User: The target is a C-CAP/cofactor C-like domain-containing protein from lamiids, possibly just one domain of it: MAQNPGSLFQGLDLPGFQDRENEVMSMDFSKAGQDKTGGEFMLSDLRGCEVRLLGGVRALFVHKLKNCKVYVGPVTGSVLIEEAKGCVFLLASHQIRIHHATECDFYLRVRSRPIIEDSTGVRFAPYRLGYAGIERDLERANLCEESGYWANVDDFRWLRAV

The starting binder is a nanobody: QVQLVESGGGSVQAGGSLRLSCAASGSISRIYRVGWYRQAPGKQRELVAAIISSGSTNYADFVKGRFTISRDNAKNTVYLQMNSLKPEDTAVYYCKAESISSLDSGDPYDYWGQGTQVTVSS

Predicted structure:
């Protein structure tokens, strides 16, 4: 069968963590070699996991997480979350999109209003994550300035954090 | 750039069926999610169904098993099969594609089609 190089969804062979349960996993994108591939990463079908993605990440795709804690260094592009239940996310990114999240906590630093659809029981607070080099990573991603957008969510079902 | 063209809309009687198509072209390899949305006059746009790169799907509660979202990657097309249509399904239906990264180019993170009208008469 002939391959279609412009096919919808074709470019989505991302490295990542898939189909894991009750594990602690870590990736440091500041280490040699990783930054040259773009640092695009996928988290899929994780249950009860703790995930740490440190250093510069270009893009993050999250699908079907349950009872996970996800700590991500600055993302220079976008984060897309499809289906999360009972999770805690620490995210710094220019664009964040959240679809179908239930009972999740989001600690955000963003350059634009987060887009949230089809979600219930979600809460928002400012991003705070510590690791060696995070200030440099924030600067390189142009995310040093606290913008307040984490409190201005484009969804009718959120509650204002105080 | 990504372009989306919807087709397959039209008028049907209650209980009838329609299949909507969303044909994608351009720089489409980075698209991670395609969704169908609808907007009736005077109402806000709402999600109908979505499909992601893995093939997983999500449906709004009001669909109740009547609609099926699917894809044909060889044709770069996402479909919405709508069965057992009701007058309250009358709306303009739009497809939206979401890409995971476009930071440095200034390109949009999402793209919308022009919409296709669906009218269901009783």

Where does it sit?

Expert: It lies across the target's strands and nearby loops. The site includes hydrophobic residues such as Leu8, Phe9 and Phe61, and charged ones such as Glu82, Arg97 and Glu117. All structures and binding outcomes here come from computation, not experiment. Numbering runs sequentially along each chain and follows no antibody scheme.

User: What happens with binder Ile31 to Phe plus Asn58 to Tyr?

Expert: Ile31 in CDR1 rests against target Leu8, while Asn58 in CDR2 contacts target His100 and hydrogen-bonds to Asp118. The pair is predicted to impair binding severely. No reliable pose emerges. Added bulk may be the trouble, but neither mutation can be singled out.

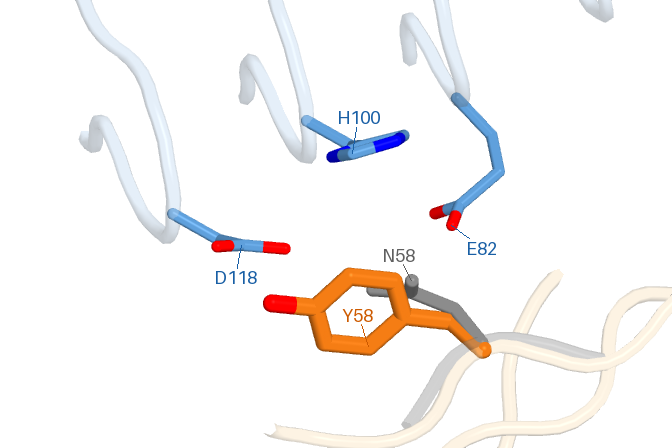
Asn58 to Tyr, laid onto the earlier pose, with the old side chain gray, the new one orange, and target Glu82, His100 and Asp118 blue. These views use one predicted model apiece and draw its polar contacts as dashes; the discussion ignores those that don't recur across predictions.

User: And Arg33 to Leu with Ile100 to Leu?

Expert: Arg33 in CDR1 forms salt bridges with target Glu82 and Glu117 and hydrogen-bonds to His99. Ile100 in CDR3 touches target Ala59 and Phe61. This candidate is expected to be a much weaker binder, and its placement is uncertain. Leucine cannot form salt bridges, a plausible cause, though the change at 100 may contribute.

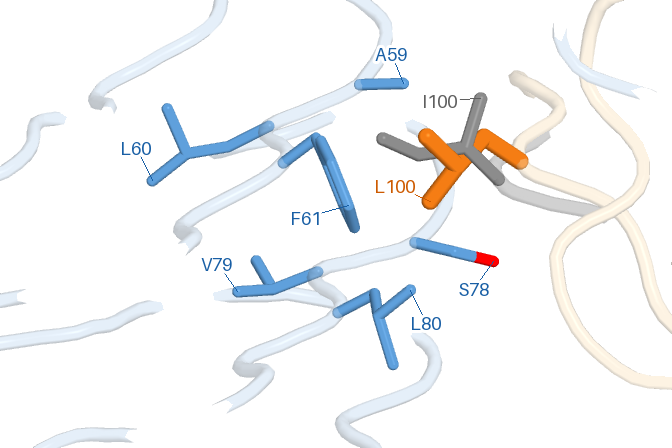
Ile100 to Leu, near target Ala59, Phe61, Ser78 and Leu80.

User: What about Arg33 to His alone?

Expert: Replacing the arginine that reaches target Glu82, Glu117 and His99 is expected to hurt. Histidine still lies against Glu82 and His99, but the salt bridges vanish, and binder Glu98 sits close to the like-charged target Glu117. Arginine probably offsets the negative charge gathered here.

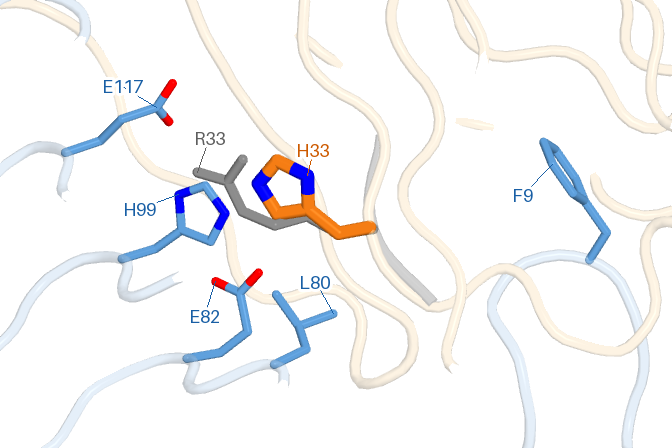
Arg33 to His, near target Glu82, His99 and Glu117.

User: How does Tyr32 to Ile with Ile52 to Tyr fare?

Expert: Tyr32 in CDR1 touches target Leu12, Leu14 and Phe61, and Ile52 in CDR2 touches target Phe61, His63 and Glu82. The exchange is predicted to be very damaging, with no dependable complex. The fit around Phe61 may depend on where the ring and the branched chain each sit.

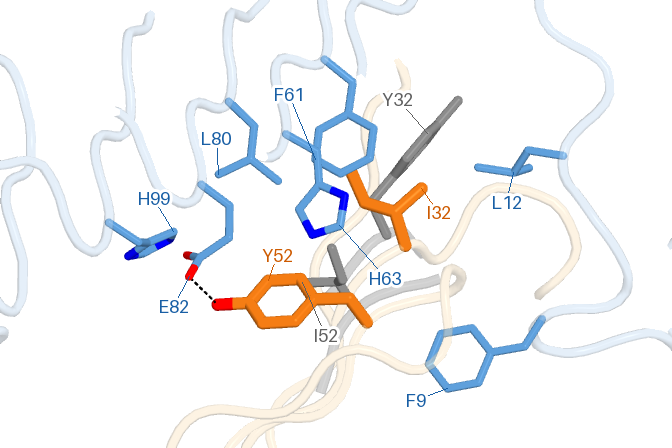
Tyr32 to Ile and Ile52 to Tyr, with target Leu12, Phe61, His63 and Glu82.

User: Suppose the mutation is Arg33 to Thr?

Expert: Arg33 pairs with target Glu82 and Glu117, and threonine in its place is predicted to impair binding greatly. The nanobody cannot be placed with confidence. A short, neutral side chain probably lacks both the reach and the charge for those acids.

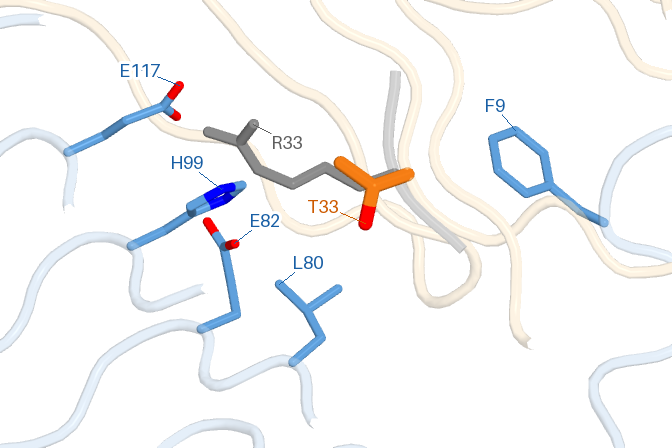
Arg33 to Thr, beside target Leu80, Glu82, His99 and Glu117.

User: What of Arg30 to Lys plus Tyr109 to His?

Expert: Arg30 in CDR1 forms a salt bridge with target Glu40, and Tyr109 in CDR3 leans on target Ser78 and Gln95. The pair is predicted to be tolerated, with no real gain, so the starting design remains the running best. Lys30 only grazes the target, and His109 has no consistent partner. The pose shifts, bringing binder Tyr32 and Ile100 against target Leu80 and binder Asp107 into a hydrogen bond with target Ser78, which may offset the losses.

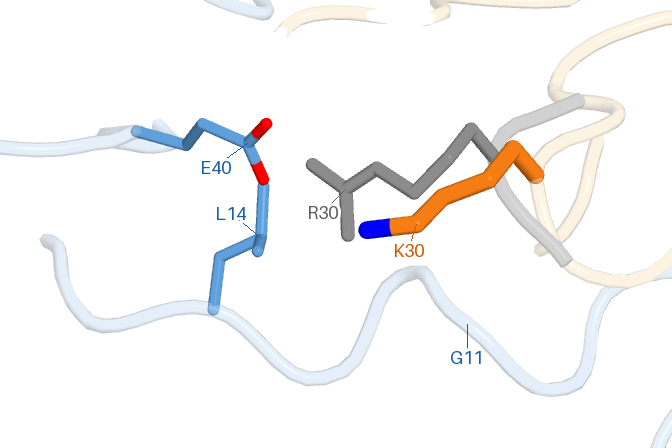
Arg30 to Lys, with target Gly11, Leu14 and Glu40.

User: And Arg33 to Tyr?

Expert: Here a ring replaces the partner of target Glu82, Glu117 and His99. That is expected to hurt badly, and no trustworthy pose results. Tyrosine is long and can donate a hydrogen bond, but presumably cannot stand in for a positive charge.

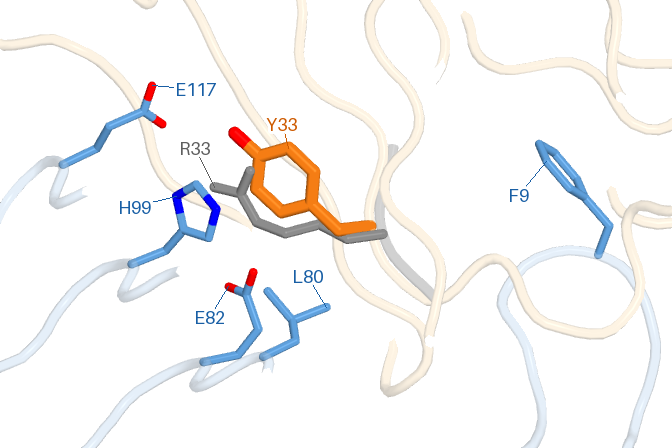
Arg33 to Tyr, among target Phe9, Glu82, His99 and Glu117.

User: What does Ser53 to Ile with Ile100 to Glu do?

Expert: Ser53 in CDR2 touches target Phe9, and Ile100 sits against target Ala59 and Phe61. This candidate is predicted to improve binding and becomes the running best, carrying both mutations forward. In a shifted pose, Ile53 meets target Phe61 and Glu100 forms a salt bridge with target Arg58. Binder Ile31 gains a backbone hydrogen bond with target Leu8, while binder Ile28 leaves target Gly6 and Ser7. Hydrophobic burial and charge pairing could each contribute.

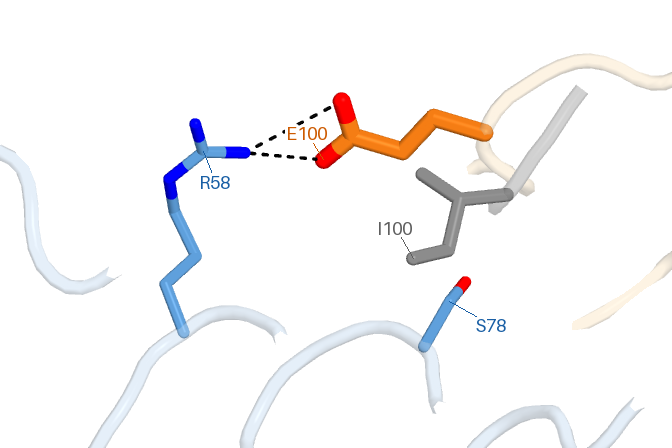
Ile100 to Glu, with the old binder laid onto the new pose, beside target Arg58 and Ser78.

User: From there, what about Lys96 to Ile?

Expert: Lys96 in CDR3 makes a salt bridge with target Glu117. The mutation is predicted to be highly damaging, leaving the binding geometry unresolved. A hydrocarbon side chain probably leaves that acid poorly compensated.

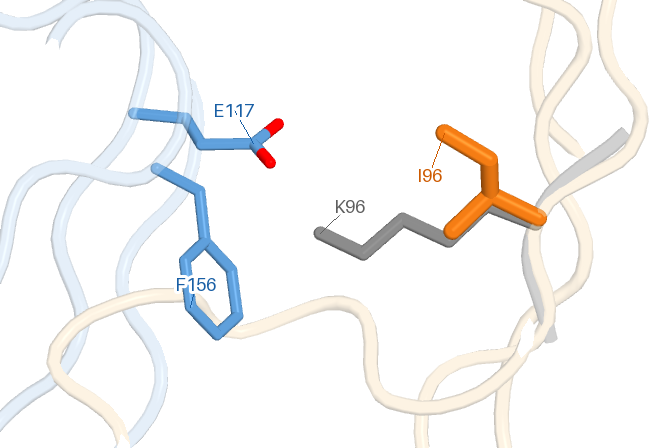
Lys96 to Ile, laid onto the earlier pose, with target Glu117 and Phe156.

User: And Ile53 to Thr?

Expert: Ile53 rests on target Phe61. The threonine candidate is expected to be a weaker binder. Thr53 merely brushes target Gln10, Gly11, Leu12 and Phe61, although binder Ser56 gains a hydrogen bond to target His63. The smaller, more polar side chain likely covers the ring less well.

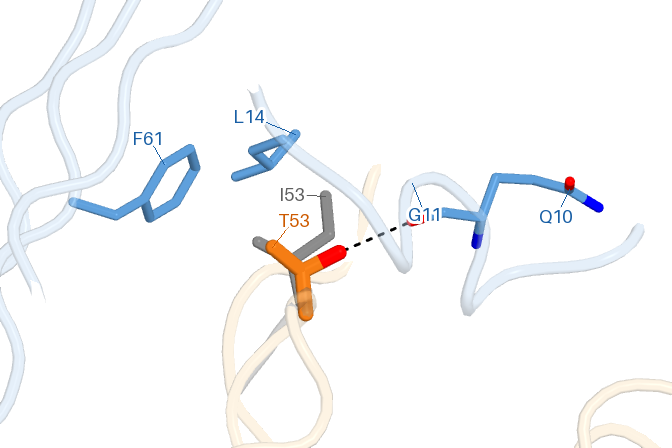
Ile53 to Thr, near target Gln10, Gly11, Leu14 and Phe61.

User: How about Arg33 to Leu together with Ser99 to Arg?

Expert: In the running best, Arg33 touches target Leu80 and His99 and pairs with Glu82, while Ser99 in CDR3 just reaches target Arg97. The combination is expected to hurt greatly, and gives no credible pose. An arginine at 99 apparently cannot replace the one at 33, and might itself be repelled by Arg97.

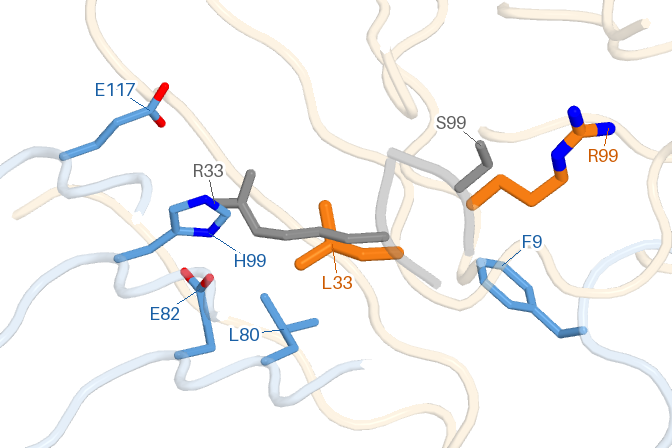
Arg33 to Leu and Ser99 to Arg, with target Leu80, Glu82, His99 and Glu117.

User: What happens with Ile53 to Glu?

Expert: Swapping the isoleucine on target Phe61 for an acid is predicted to impair binding. Glu53 contacts target Phe9 instead. Binder Arg33 and Ile52 lose target Leu80, and binder Ser54 loses target Met42. A charge probably suits this hydrophobic patch poorly.

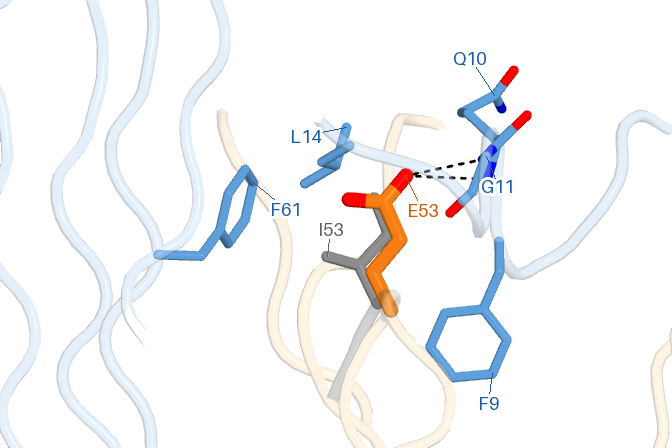
Ile53 to Glu, beside target Phe9, Leu14 and Phe61.

User: And Ile53 to Ser, restoring the starting residue?

Expert: This removes the isoleucine touching target Phe61 while keeping binder Glu100. It is expected to hurt. Ser53 returns to target Phe9, binder Ile31 loses its backbone hydrogen bond with target Leu8, and binder Arg30 loses its salt bridge with target Glu40. Ile53 thus appears to contribute in its own right, perhaps partly by setting the pose.

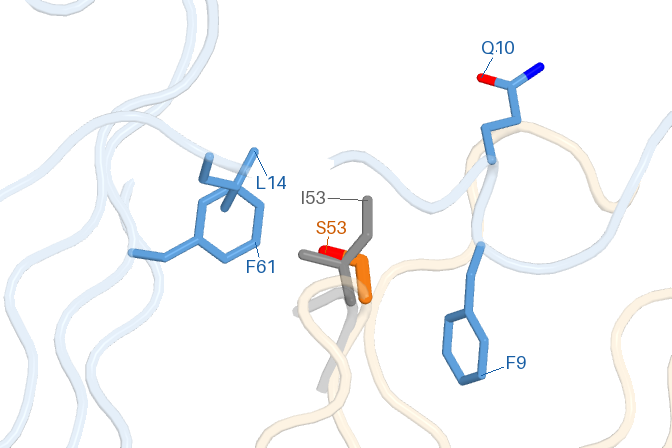
Ile53 to Ser, with target Phe9, Gln10, Leu14 and Phe61.

User: What about Arg33 to Lys?

Expert: Arg33 lies against target Leu80 and His99 and bridges to Glu82. With lysine, the candidate is expected to be a far weaker binder, and no convincing arrangement appears. Charge alone seems insufficient: arginine's flat guanidinium group offers reach and hydrogen-bond geometry that lysine's amine lacks.

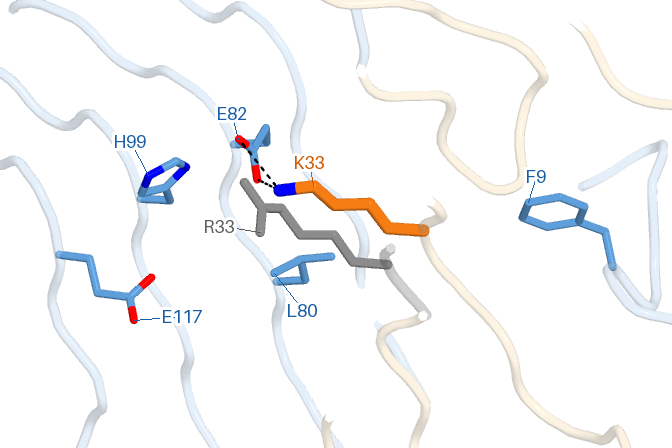
Arg33 to Lys, near target Leu80, Glu82, His99 and Glu117.

User: And Arg33 to Lys combined with Ile53 to Glu?

Expert: Arg33 pairs with target Glu82, and Ile53 covers target Phe61. Changing both is predicted to be severely damaging, with no reliable contacts to inspect. Each mutation is unfavorable alone, and nothing suggests that either rescues the other.

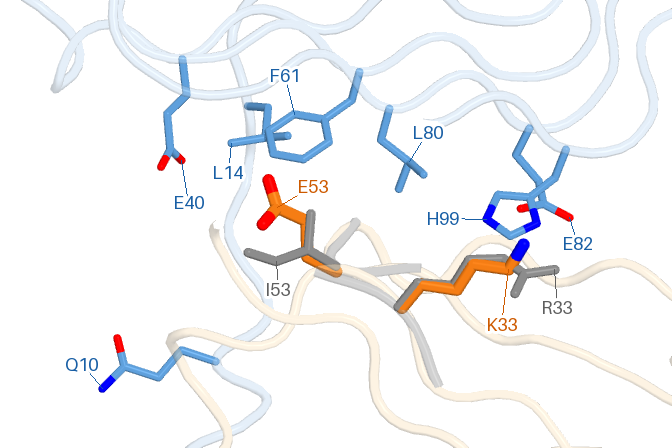
Arg33 to Lys and Ile53 to Glu, laid onto the earlier pose, with target Phe61, Leu80, Glu82 and His99.

User: How does Asp110 to Tyr fare?

Expert: Asp110 in CDR3 forms a salt bridge with target Arg97. The mutation is predicted to be advantageous and joins the running best. Tyr110 settles against target Phe156, and binder Arg33 regains its salt bridge with target Glu117, though binder Ile52 loses target Leu80. The aromatic contact likely outweighs the lost charge pair, especially as binder Glu98 still pairs with Arg97.

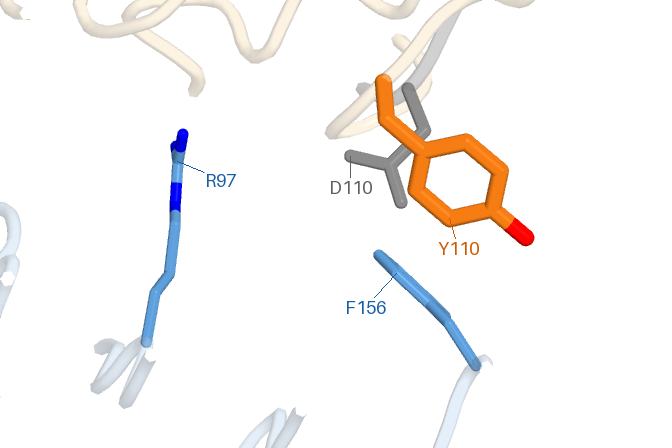
Asp110 to Tyr, with target Arg97 and Phe156.

User: What about Ala50 to Asn plus Ile53 to Phe?

Expert: Ala50 in CDR2 only skims target Glu82, and Ile53 contacts target Phe61. The pair is predicted to impair binding sharply, so the running best stands. Asn50 finds no lasting partner, while Phe53 touches target Met42, Phe61, Leu80 and Glu82 in a shifted pose. Binder Arg33 gains a hydrogen bond to target His99, but loses its packing against Leu80 and Glu82 and its salt bridge with Glu117. The ring may crowd the arginine out, though Asn50 could share the blame.

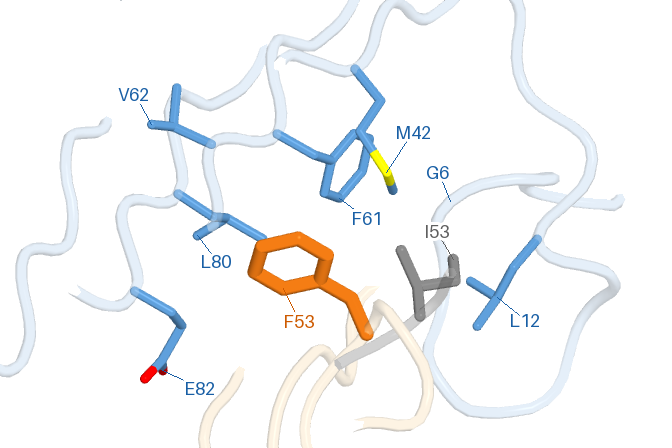
Ile53 to Phe, among target Met42, Phe61, Leu80 and Glu82.

User: Which design is best overall?

Expert: It carries Ser53 to Ile, Ile100 to Glu and Asp110 to Tyr, and is expected to be a much stronger binder than the start. Its modelled interface is confident, and its sequence is: QVQLVESGGGSVQAGGSLRLSCAASGSISRIYRVGWYRQAPGKQRELVAAIIISGSTNYADFVKGRFTISRDNAKNTVYLQMNSLKPEDTAVYYCKAESESSLDSGDPYYYWGQGTQVTVSS

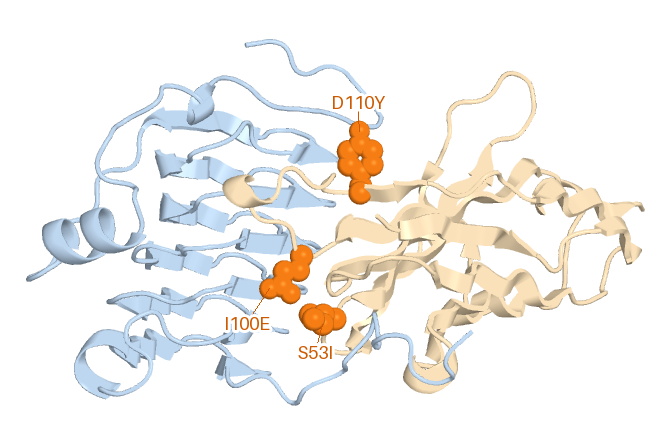
The whole final complex, with the target pale blue, the binder pale orange, and binder Ile53, Glu100 and Tyr110 as orange spheres.

User: So what does this target want from a binder?

Expert: The predictions favor arginine at binder position 33 and lysine at 96, facing the acidic patch of target Glu82 and Glu117. At 53 they favor a medium-sized hydrophobic side chain against target Phe61, with isoleucine ahead of serine, threonine and glutamate. At 110 they favor tyrosine against target Phe156. Glutamate at 100 complements target Arg58, though its separate benefit is not established. Binder positions 30 and 109 look more forgiving, at least toward lysine and histidine together.

The predictions disfavor replacing binder Arg33, even with lysine, making 96 hydrophobic, or putting a polar residue at 53. They also suggest caution with aromatic bulk at binder positions 31, 52, 53 and 58, although that evidence comes only from paired mutations. New hydrophobic contact appears most useful when it leaves Arg33 seated against the target's acids.